# Fitting a nanobody to a PqqD family protein

An exposed strand edge needs backbone hydrogen bonds, while a neighbouring helix that mixes charged and hydrophobic side chains needs both polar partners and nonpolar cover. This site, on a PqqD family protein from the Terrabacteria group, poses both problems to a nanobody (VHH). All structures and binding outcomes here are computed predictions, not measurements.

Target sequence: MRVKQGFVMREVAGVGVVIATGEASKAFHGMIKLNDTGQLIWRGLEEDLSVDEIVERMVSTYDVDPETARADVEEFLAKAREANLLDE

Starting binder: QVQLQESGGGLVQAGGSLRLSCTVSGRDASKLDLGWFRQAAGKGREFVAAMTAGGSMLYHTDSVKGRFTISKDSAKNTMYLQMNSLKPEDTAVYYCAHIINLRGVGRPENYANWGQGTQVTVSS

Here is the predicted structure of the unmutated complex.
């Protein structure tokens, strides 16, 4: 599971902003700002990490239990999939 | 069922700020994907901003880049649109609505439970 080609994240003033480039820009007109957890998940997808690996990063980065971290990751992925941002 | 009510509109000078509120009843706003549209006189509804239920993704149209911020206060069951550096072209009726399909966040047909709207007028 990975982010679709043409969607890239840039850090702008400490905030992750997803921008559509190339062919992806034809389907999307605007920008998506990601909160801290969203940025961490997006980075993991760019690195081709598994869900388990992303969850481990969340636990090591935040004071959060693994079940809460997994729920957050899965919710982000469900929203990203629904928004057509993922390559499946 | 879910009901949405906008408030906070008014008359403001160019360069000024307003904060719009979208109060949610019937459901928990923290569980809803919500968005803002606006409609200027004689035009169709234009997408402004949206946010996912958990707040992990915030969408903004290019024309409000850097000037508008969308947020949510779960304790008050309310979504906000903070509008800064307002311009006369921001004059419109602003609506909030529930997003039912994130694949087309900029398309009004992917929204439901529209509020009544609140008028924002920006004078020069």
């Amino acid at each position: 599971m990975r982010v679709k080609q043409g969607f890239v994240m840039r850090e702008v003033a400490g905030v992750g902003v997803v921008i559509a480039t190339g062919e992806a820009s034809k389907a999307f007109h605007g920008m998506i700002k990601l909160n801290d957890t969203g940025q961490l998940i997006w980075r993991g997808l760019e690195e081709d990490l598994s869900v388990d690996e992303i969850v481990e990063r969340m636990v090591s980065t935040y004071d959060v239990d693994p079940e809460t971290a997994r729920a957050d990751v899965e919710e982000f992925l469900a929203k990203a999939r629904e928004a057509n941002l993922l390559d499946e | 069922q879910v009901q949405l009510q906008e408030s906070g509109g008014g008359l403001v000078q160019a360069g000024g700020s307003l904060r719009l509120s979208c109060t949610v009843s019937g459901r928990d706003a923290s569980k809803l994907d919500l968005g803002w549209f606006r409609q200027a006189a004689g035009k169709g509804r234009e997408f402004v901003a949206a946010m996912t239920a958990g707040g992990s993704m915030l969408y903004h149209t290019d024309s409000v880049k850097g000037r508008f911020t969308i947020s949510k206060d779960s304790a008050k069951n309310t979504m906000y649109l903070q509008m800064n550096s307002l311009k006369p072209e921001d004059t419109a009726v602003y609506y909030c609505a529930h997003i039912i399909n994130l694949r087309g966040v900029g398309r009004p047909e992917n929204y439901a439970n529209w509020g009544q709207g609140t008028q924002v007028t920006v004078s020069s």

Numbering runs sequentially along each chain and follows no antibody scheme. At the start, the binder's CDR2 loop and adjoining framework pair with the backbone of target M31, K33 and N35. Binder M57 sits among hydrophobic side chains, while binder D33 and L102 meet the helix around target K79. Each candidate makes substitutions in the incumbent, the best binder so far, and is compared with it.

## L102H

Is L102H bad news for predicted binding?

Result: Yes, it is, and the incumbent stays. In CDR3, L102 rests against target K79, E82 and A83. The histidine variant cannot be placed reliably, but a polar ring may be a poor cover for alanine and the hydrocarbon stems of the charged residues.

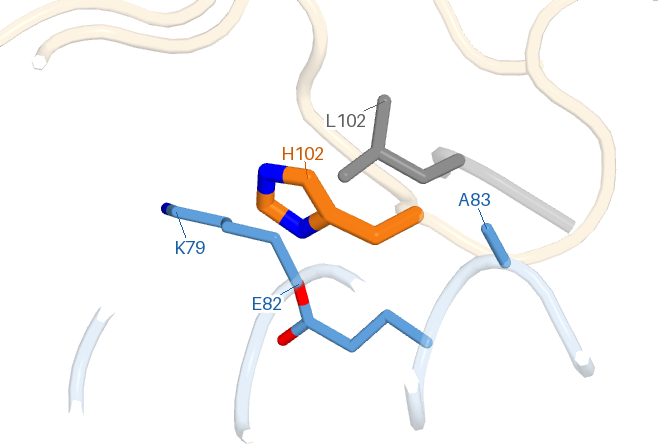
L102H beside target K79, E82 and A83, with the old side chain gray, the new one orange and target residues blue. Here and below, any dashes link polar atoms that lie close in one sampled model; the discussion ignores those that don't recur across predictions.

## D33W

Does D33W improve the modelled fit to the target?

Result: No, predicted binding worsens greatly. D33, in CDR1, forms a salt bridge with target K79, although it also lies near the like charge of target E82. Tryptophan adds bulk and removes the charge, and no dependable pose emerges. Either change could be responsible.

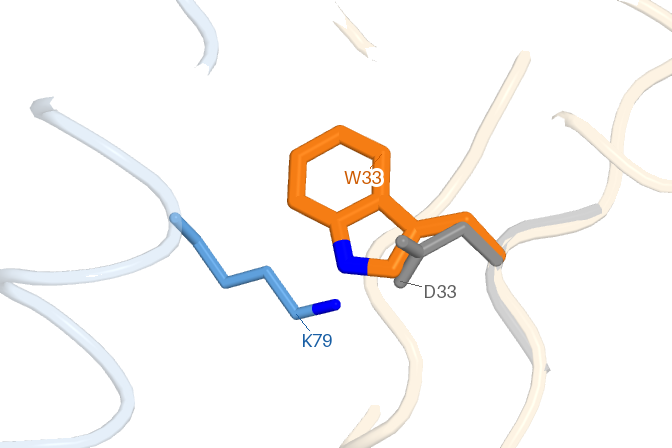
D33W laid onto the earlier design's pose, with target K79.

## D33G, T52R, L58I and R103Y

Do D33G, T52R, L58I and R103Y sacrifice predicted binding strength?

Result: Yes, a great deal of it. Target K79 loses its aspartate partner, and the threonine touching it becomes a potentially repulsive arginine. The binder residues meeting target K33 and N84 change too, and the pose is uncertain, so no single substitution takes the blame.

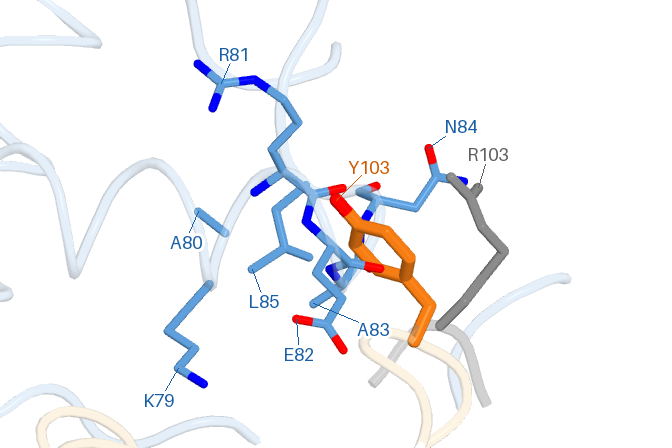
R103Y laid onto the earlier design's pose, with target K79 through L85.

## L58E, Y59L, L102D and R103Q

Is the variant with L58E, Y59L, L102D and R103Q worth pursuing?

Result: No, it is predicted to bind worse. Binder Y59 normally lies against target F28 and I32, and binder L102 beside target E82. Losing the aromatic ring or bringing an acid near that glutamate could hurt, although the new contacts are unresolved.

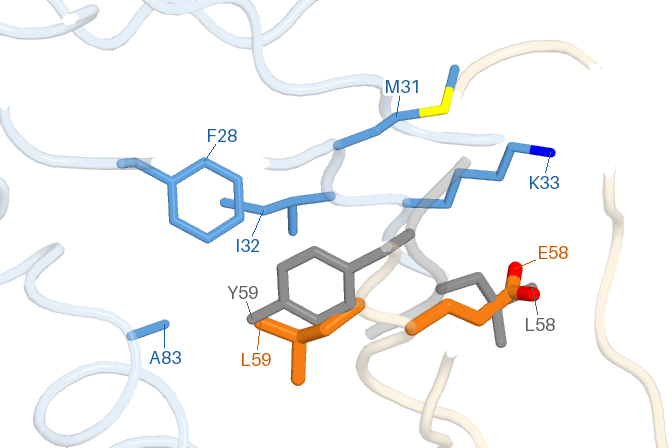
Y59L and L58E with target F28, M31, I32, K33 and A83.

## G54S

Might G54S be bad news for predicted binding?

Result: No, it is good news, and this candidate becomes the incumbent. In CDR2, glycine only grazes target N35, and serine grazes target E75 as well. Elsewhere, binder F47 and V105 gain contact with target F28. The faint local contacts do not explain the improvement.

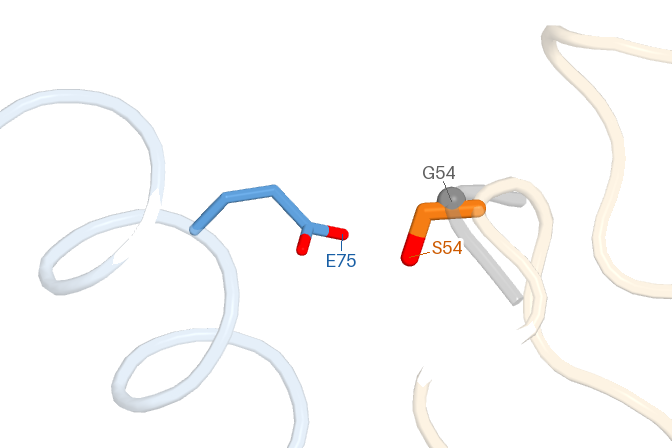
G54S with target E75.

## G55H, Y59L, R103K and V105Y

Do G55H, Y59L, R103K and V105Y improve complementarity?

Result: No, computed binding is far worse. Binder Y59 and V105 both touch target F28 in the incumbent, so replacing them may disrupt its cover. Histidine might also crowd CDR2 near target N35. Without a trustworthy pose, these remain guesses.

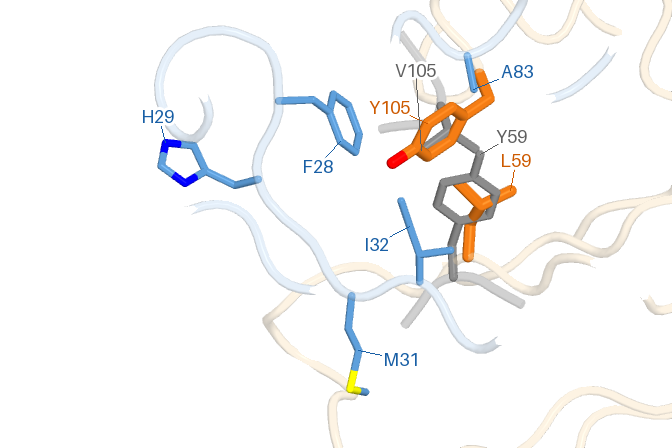
Y59L and V105Y with target F28, H29, M31, I32 and A83.

## S56Y and V105Y

Do S56Y and V105Y sacrifice expected binding strength?

Result: Yes, the predicted loss is large. Binder S56 bonds backbone to backbone with target N35, and binder V105 touches target F28. Tyrosine may be too bulky at either position, but the model settles on no clear arrangement.

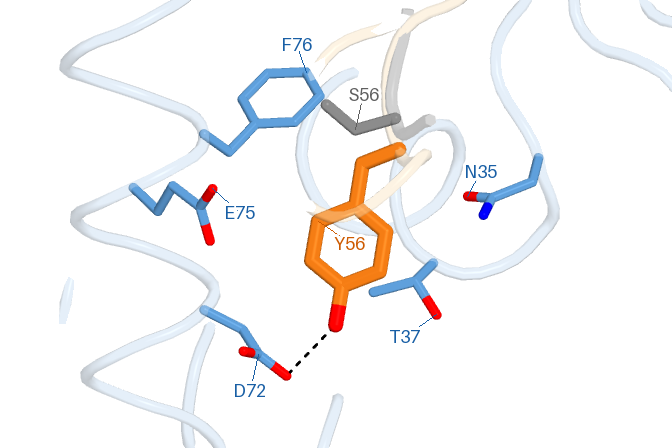
S56Y with target N35, T37, D72, E75 and F76.

## L58Q

Is the L58Q variant worth pursuing?

Result: Yes, it is predicted to bind better, and L58Q is carried forward. Glutamine keeps the backbone hydrogen bond to target K33 but gives up leucine's packing against it. A neutral polar side chain may suit this lysine's surroundings. Next door, binder M57 trades target I32 for L34.

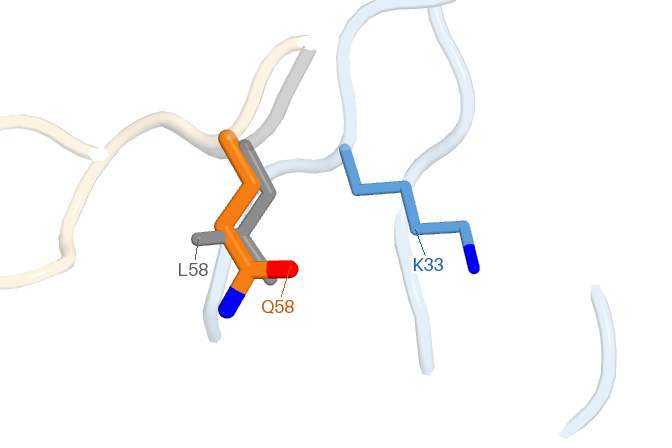
L58Q with target K33.

## S56L

May I ask whether S56L is bad news for predicted binding?

Result: Yes, it is, so serine stays. Leucine reaches target T37, D72 and F76, but the backbone hydrogen bond to target N35 disappears. Extra packing does not guarantee a better design.

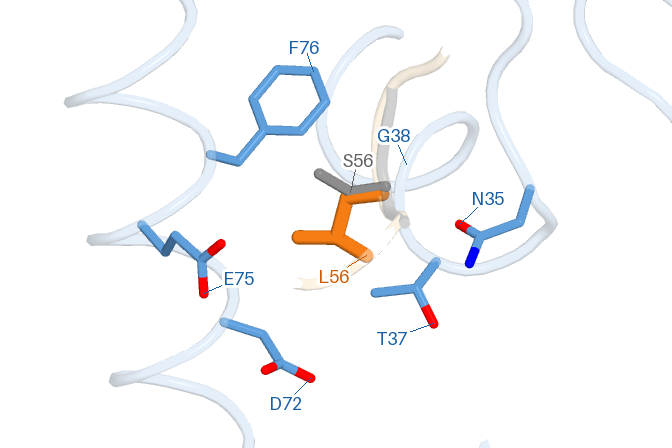
S56L with target N35, T37, G38, D72, E75 and F76.

## L102F

Does L102F improve complementarity at the interface?

Result: Yes, predicted binding improves greatly, giving a new incumbent. Like leucine, phenylalanine covers target K79, E82 and A83, and its broad ring probably fits that helical surface better. Binder G55 also gains a hydrogen bond to target N35, and binder M57 shifts from target K79 and A80 to I32 and L85.

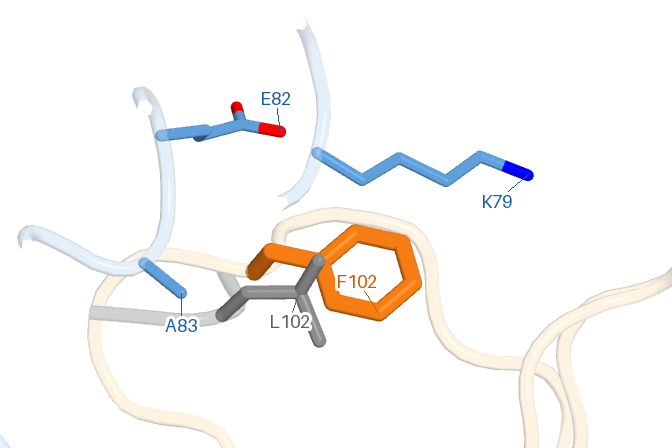
L102F with target K79, E82 and A83.

## S56L alongside F102

With binder F102 in place, does S56L sacrifice predicted binding strength?

Result: Yes, it does, and the incumbent holds. This time leucine keeps the bond to target N35 while touching T37, D72 and F76, and binder M57 loses target L85. A broken hydrogen bond therefore cannot explain both leucine results. Its branched bulk may simply fit poorly here.

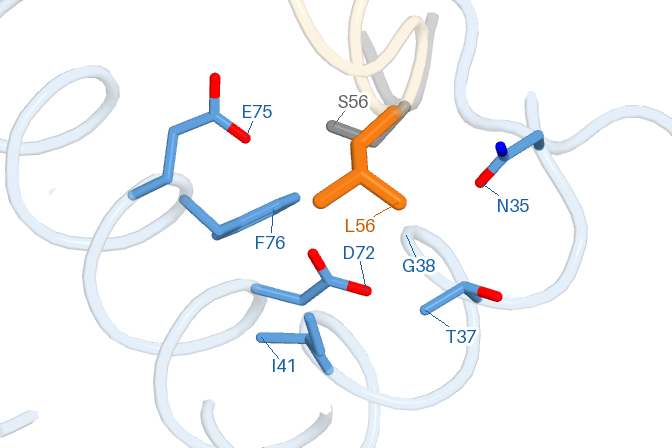
S56L with target N35, T37, G38, I41, D72, E75 and F76.

## K31S, S56A, I99V and I100L

Is the variant with K31S, S56A, I99V and I100L worth pursuing?

Result: Yes, it is expected to bind better, and all four substitutions are kept. Only binder position 56 steadily touches the target, where alanine preserves serine's backbone bond to N35 and contact with F76. Binder V105 regains target F28. Alanine may suit the nearby ring, but the other substitutions could help by shaping the loops.

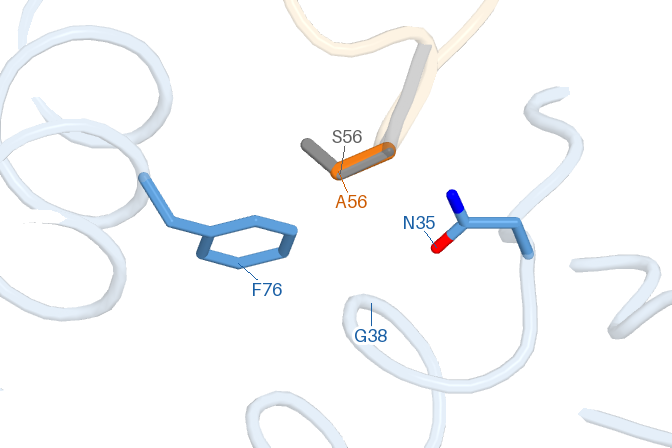
S56A with target N35, G38 and F76.

## Q58M, F102L, R103G and V105P

Are Q58M, F102L, R103G and V105P bad news for predicted binding?

Result: Yes, very bad news. Methionine keeps the backbone bond to target K33, but CDR3 loosens: L102 misses target A83, G103 scarcely reaches target E82, and P105 leaves target F28. This agrees with the earlier preference for phenylalanine, without isolating it.

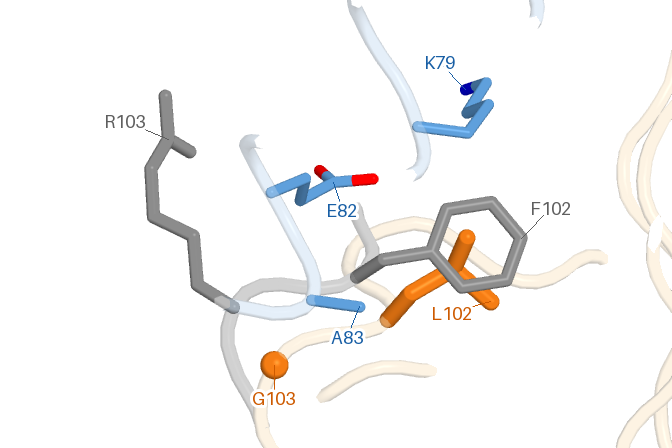
F102L and R103G with target K79, E82 and A83.

## S54G

Does S54G improve the fit to the target?

Result: No, predicted binding is about unchanged, and serine stays. Either residue only brushes target N35, though binder T52 loses contact with target K79. Serine's earlier advantage seems to depend on the surrounding sequence.

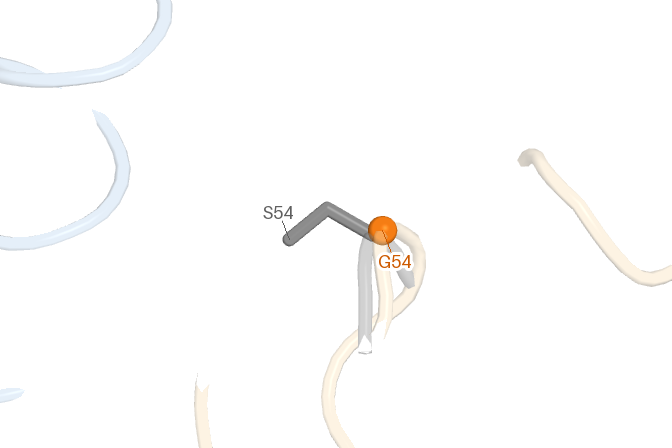
S54G, with no target residue close enough to draw.

## Q58D

Does Q58D sacrifice computed binding strength?

Result: Yes, it does, so glutamine remains. An acid beside target K33 looks attractive, yet aspartate makes only the same backbone bond, with no salt bridge. The contacts leave the loss unexplained, though aspartate generally favors strand conformations less than glutamine does.

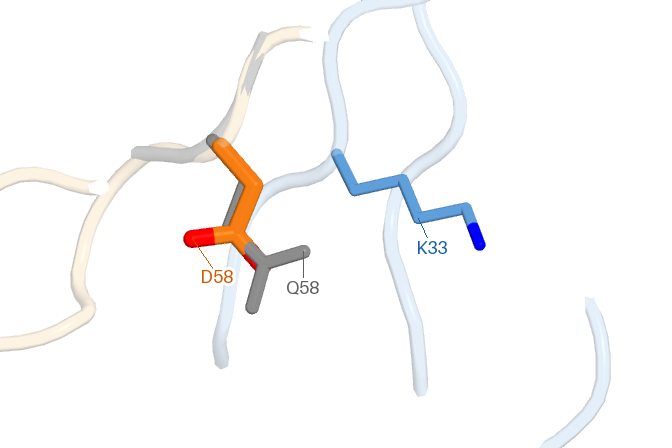
Q58D with target K33.

## R103K

Is the R103K variant worth pursuing?

Result: Not for binding, which is predicted to stay about the same. Arginine, which is retained, leans on target E82, whereas lysine hardly meets it. That packing appears dispensable, at least while the positive charge remains.

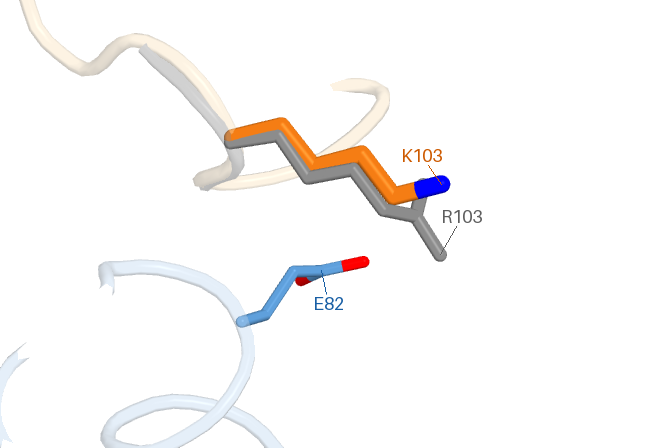
R103K with target E82.

## M57Y

Would M57Y be bad news for predicted binding?

Result: Yes, the setback is large. Binder M57 nestles among target I32, L34, F76 and L85, between strand and helix. The tyrosine variant has no reliable placement, suggesting that this pocket accepts a flexible nonpolar chain more readily than a rigid ring with a hydroxyl.

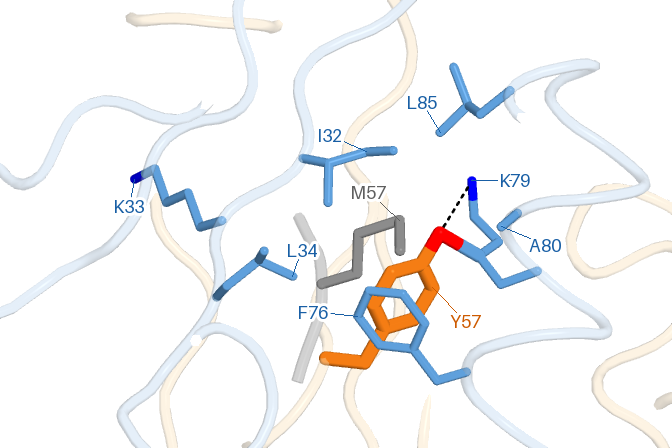
M57Y with target I32, K33, L34, F76, K79, A80 and L85.

## S54N and F102W

Do S54N and F102W improve complementarity?

Result: Yes, modelled binding improves, and both enter the incumbent. Tryptophan keeps the packing against target K79, E82 and A83 and the backbone hydrogen bond to E82. Asparagine skims target N35, D72 and E75, while binder D62 gains a hydrogen bond to target H29. The larger ring may cover the helix better, but neither substitution is tested alone.

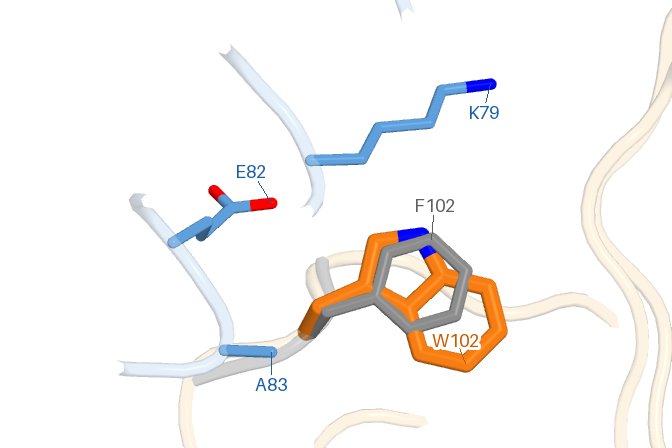
F102W with target K79, E82 and A83.

## A56E and R103K

Do A56E and R103K sacrifice predicted binding strength?

Result: No, it is roughly preserved, and the incumbent stays. Glutamate keeps alanine's contacts and adds packing against target N35 and T37, but approaches negatively charged target D72. Lysine again barely reaches target E82. Binder N54 gains a hydrogen bond while binder G55 and D62 lose theirs, so gains and losses may cancel.

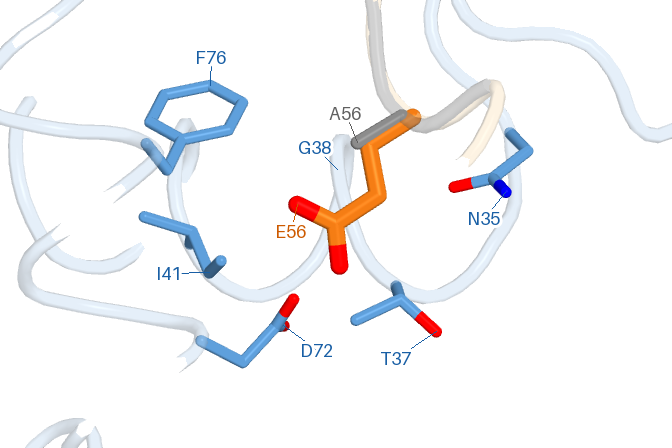
A56E with target N35, T37, G38, I41, D72 and F76.

## The resulting design

The best design overall carries K31S, G54N, S56A, L58Q, I99V, I100L and L102W. It is predicted to bind far better than the start, and its interface is modelled with confidence.

Final binder: QVQLQESGGGLVQAGGSLRLSCTVSGRDASSLDLGWFRQAAGKGREFVAAMTANGAMQYHTDSVKGRFTISKDSAKNTMYLQMNSLKPEDTAVYYCAHVLNWRGVGRPENYANWGQGTQVTVSS

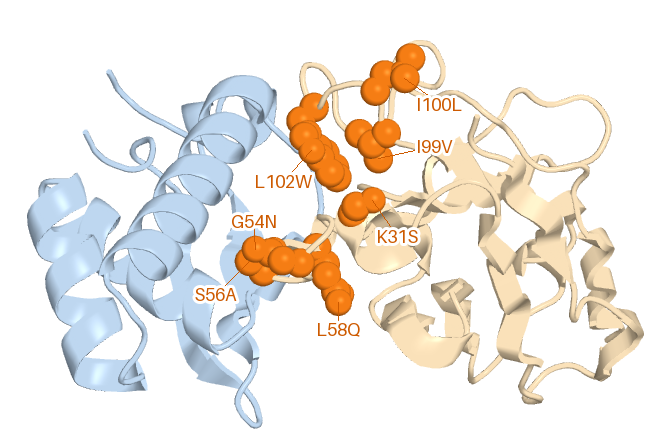
The whole final complex, with the target pale blue, the binder pale orange and side chains that differ from the start as orange spheres.

## What this target wants

Along the strand edge, the predictions favor backbone pairing from binder positions 56, 58 and 60 to target N35, K33 and M31. Glutamine does better at binder position 58 than leucine or aspartate. Alanine or serine suits binder position 56 and glutamate appears tolerated, whereas leucine is disfavored.

On the helix, they favor a large aromatic residue at binder position 102, covering target K79, E82 and A83. Phenylalanine has the clearest individual support, tryptophan appears in the best design, and histidine is disfavored. They also favor keeping binder D33 as the charge partner of target K79 and flexible binder M57 in the hydrophobic pocket, avoiding tryptophan at the former and tyrosine at the latter.

Around target F28, the favored design keeps hydrophobic cover from binder F47, Y59 and V105, although none of these is changed on its own. Binder position 103 accepts arginine or lysine with little predicted difference.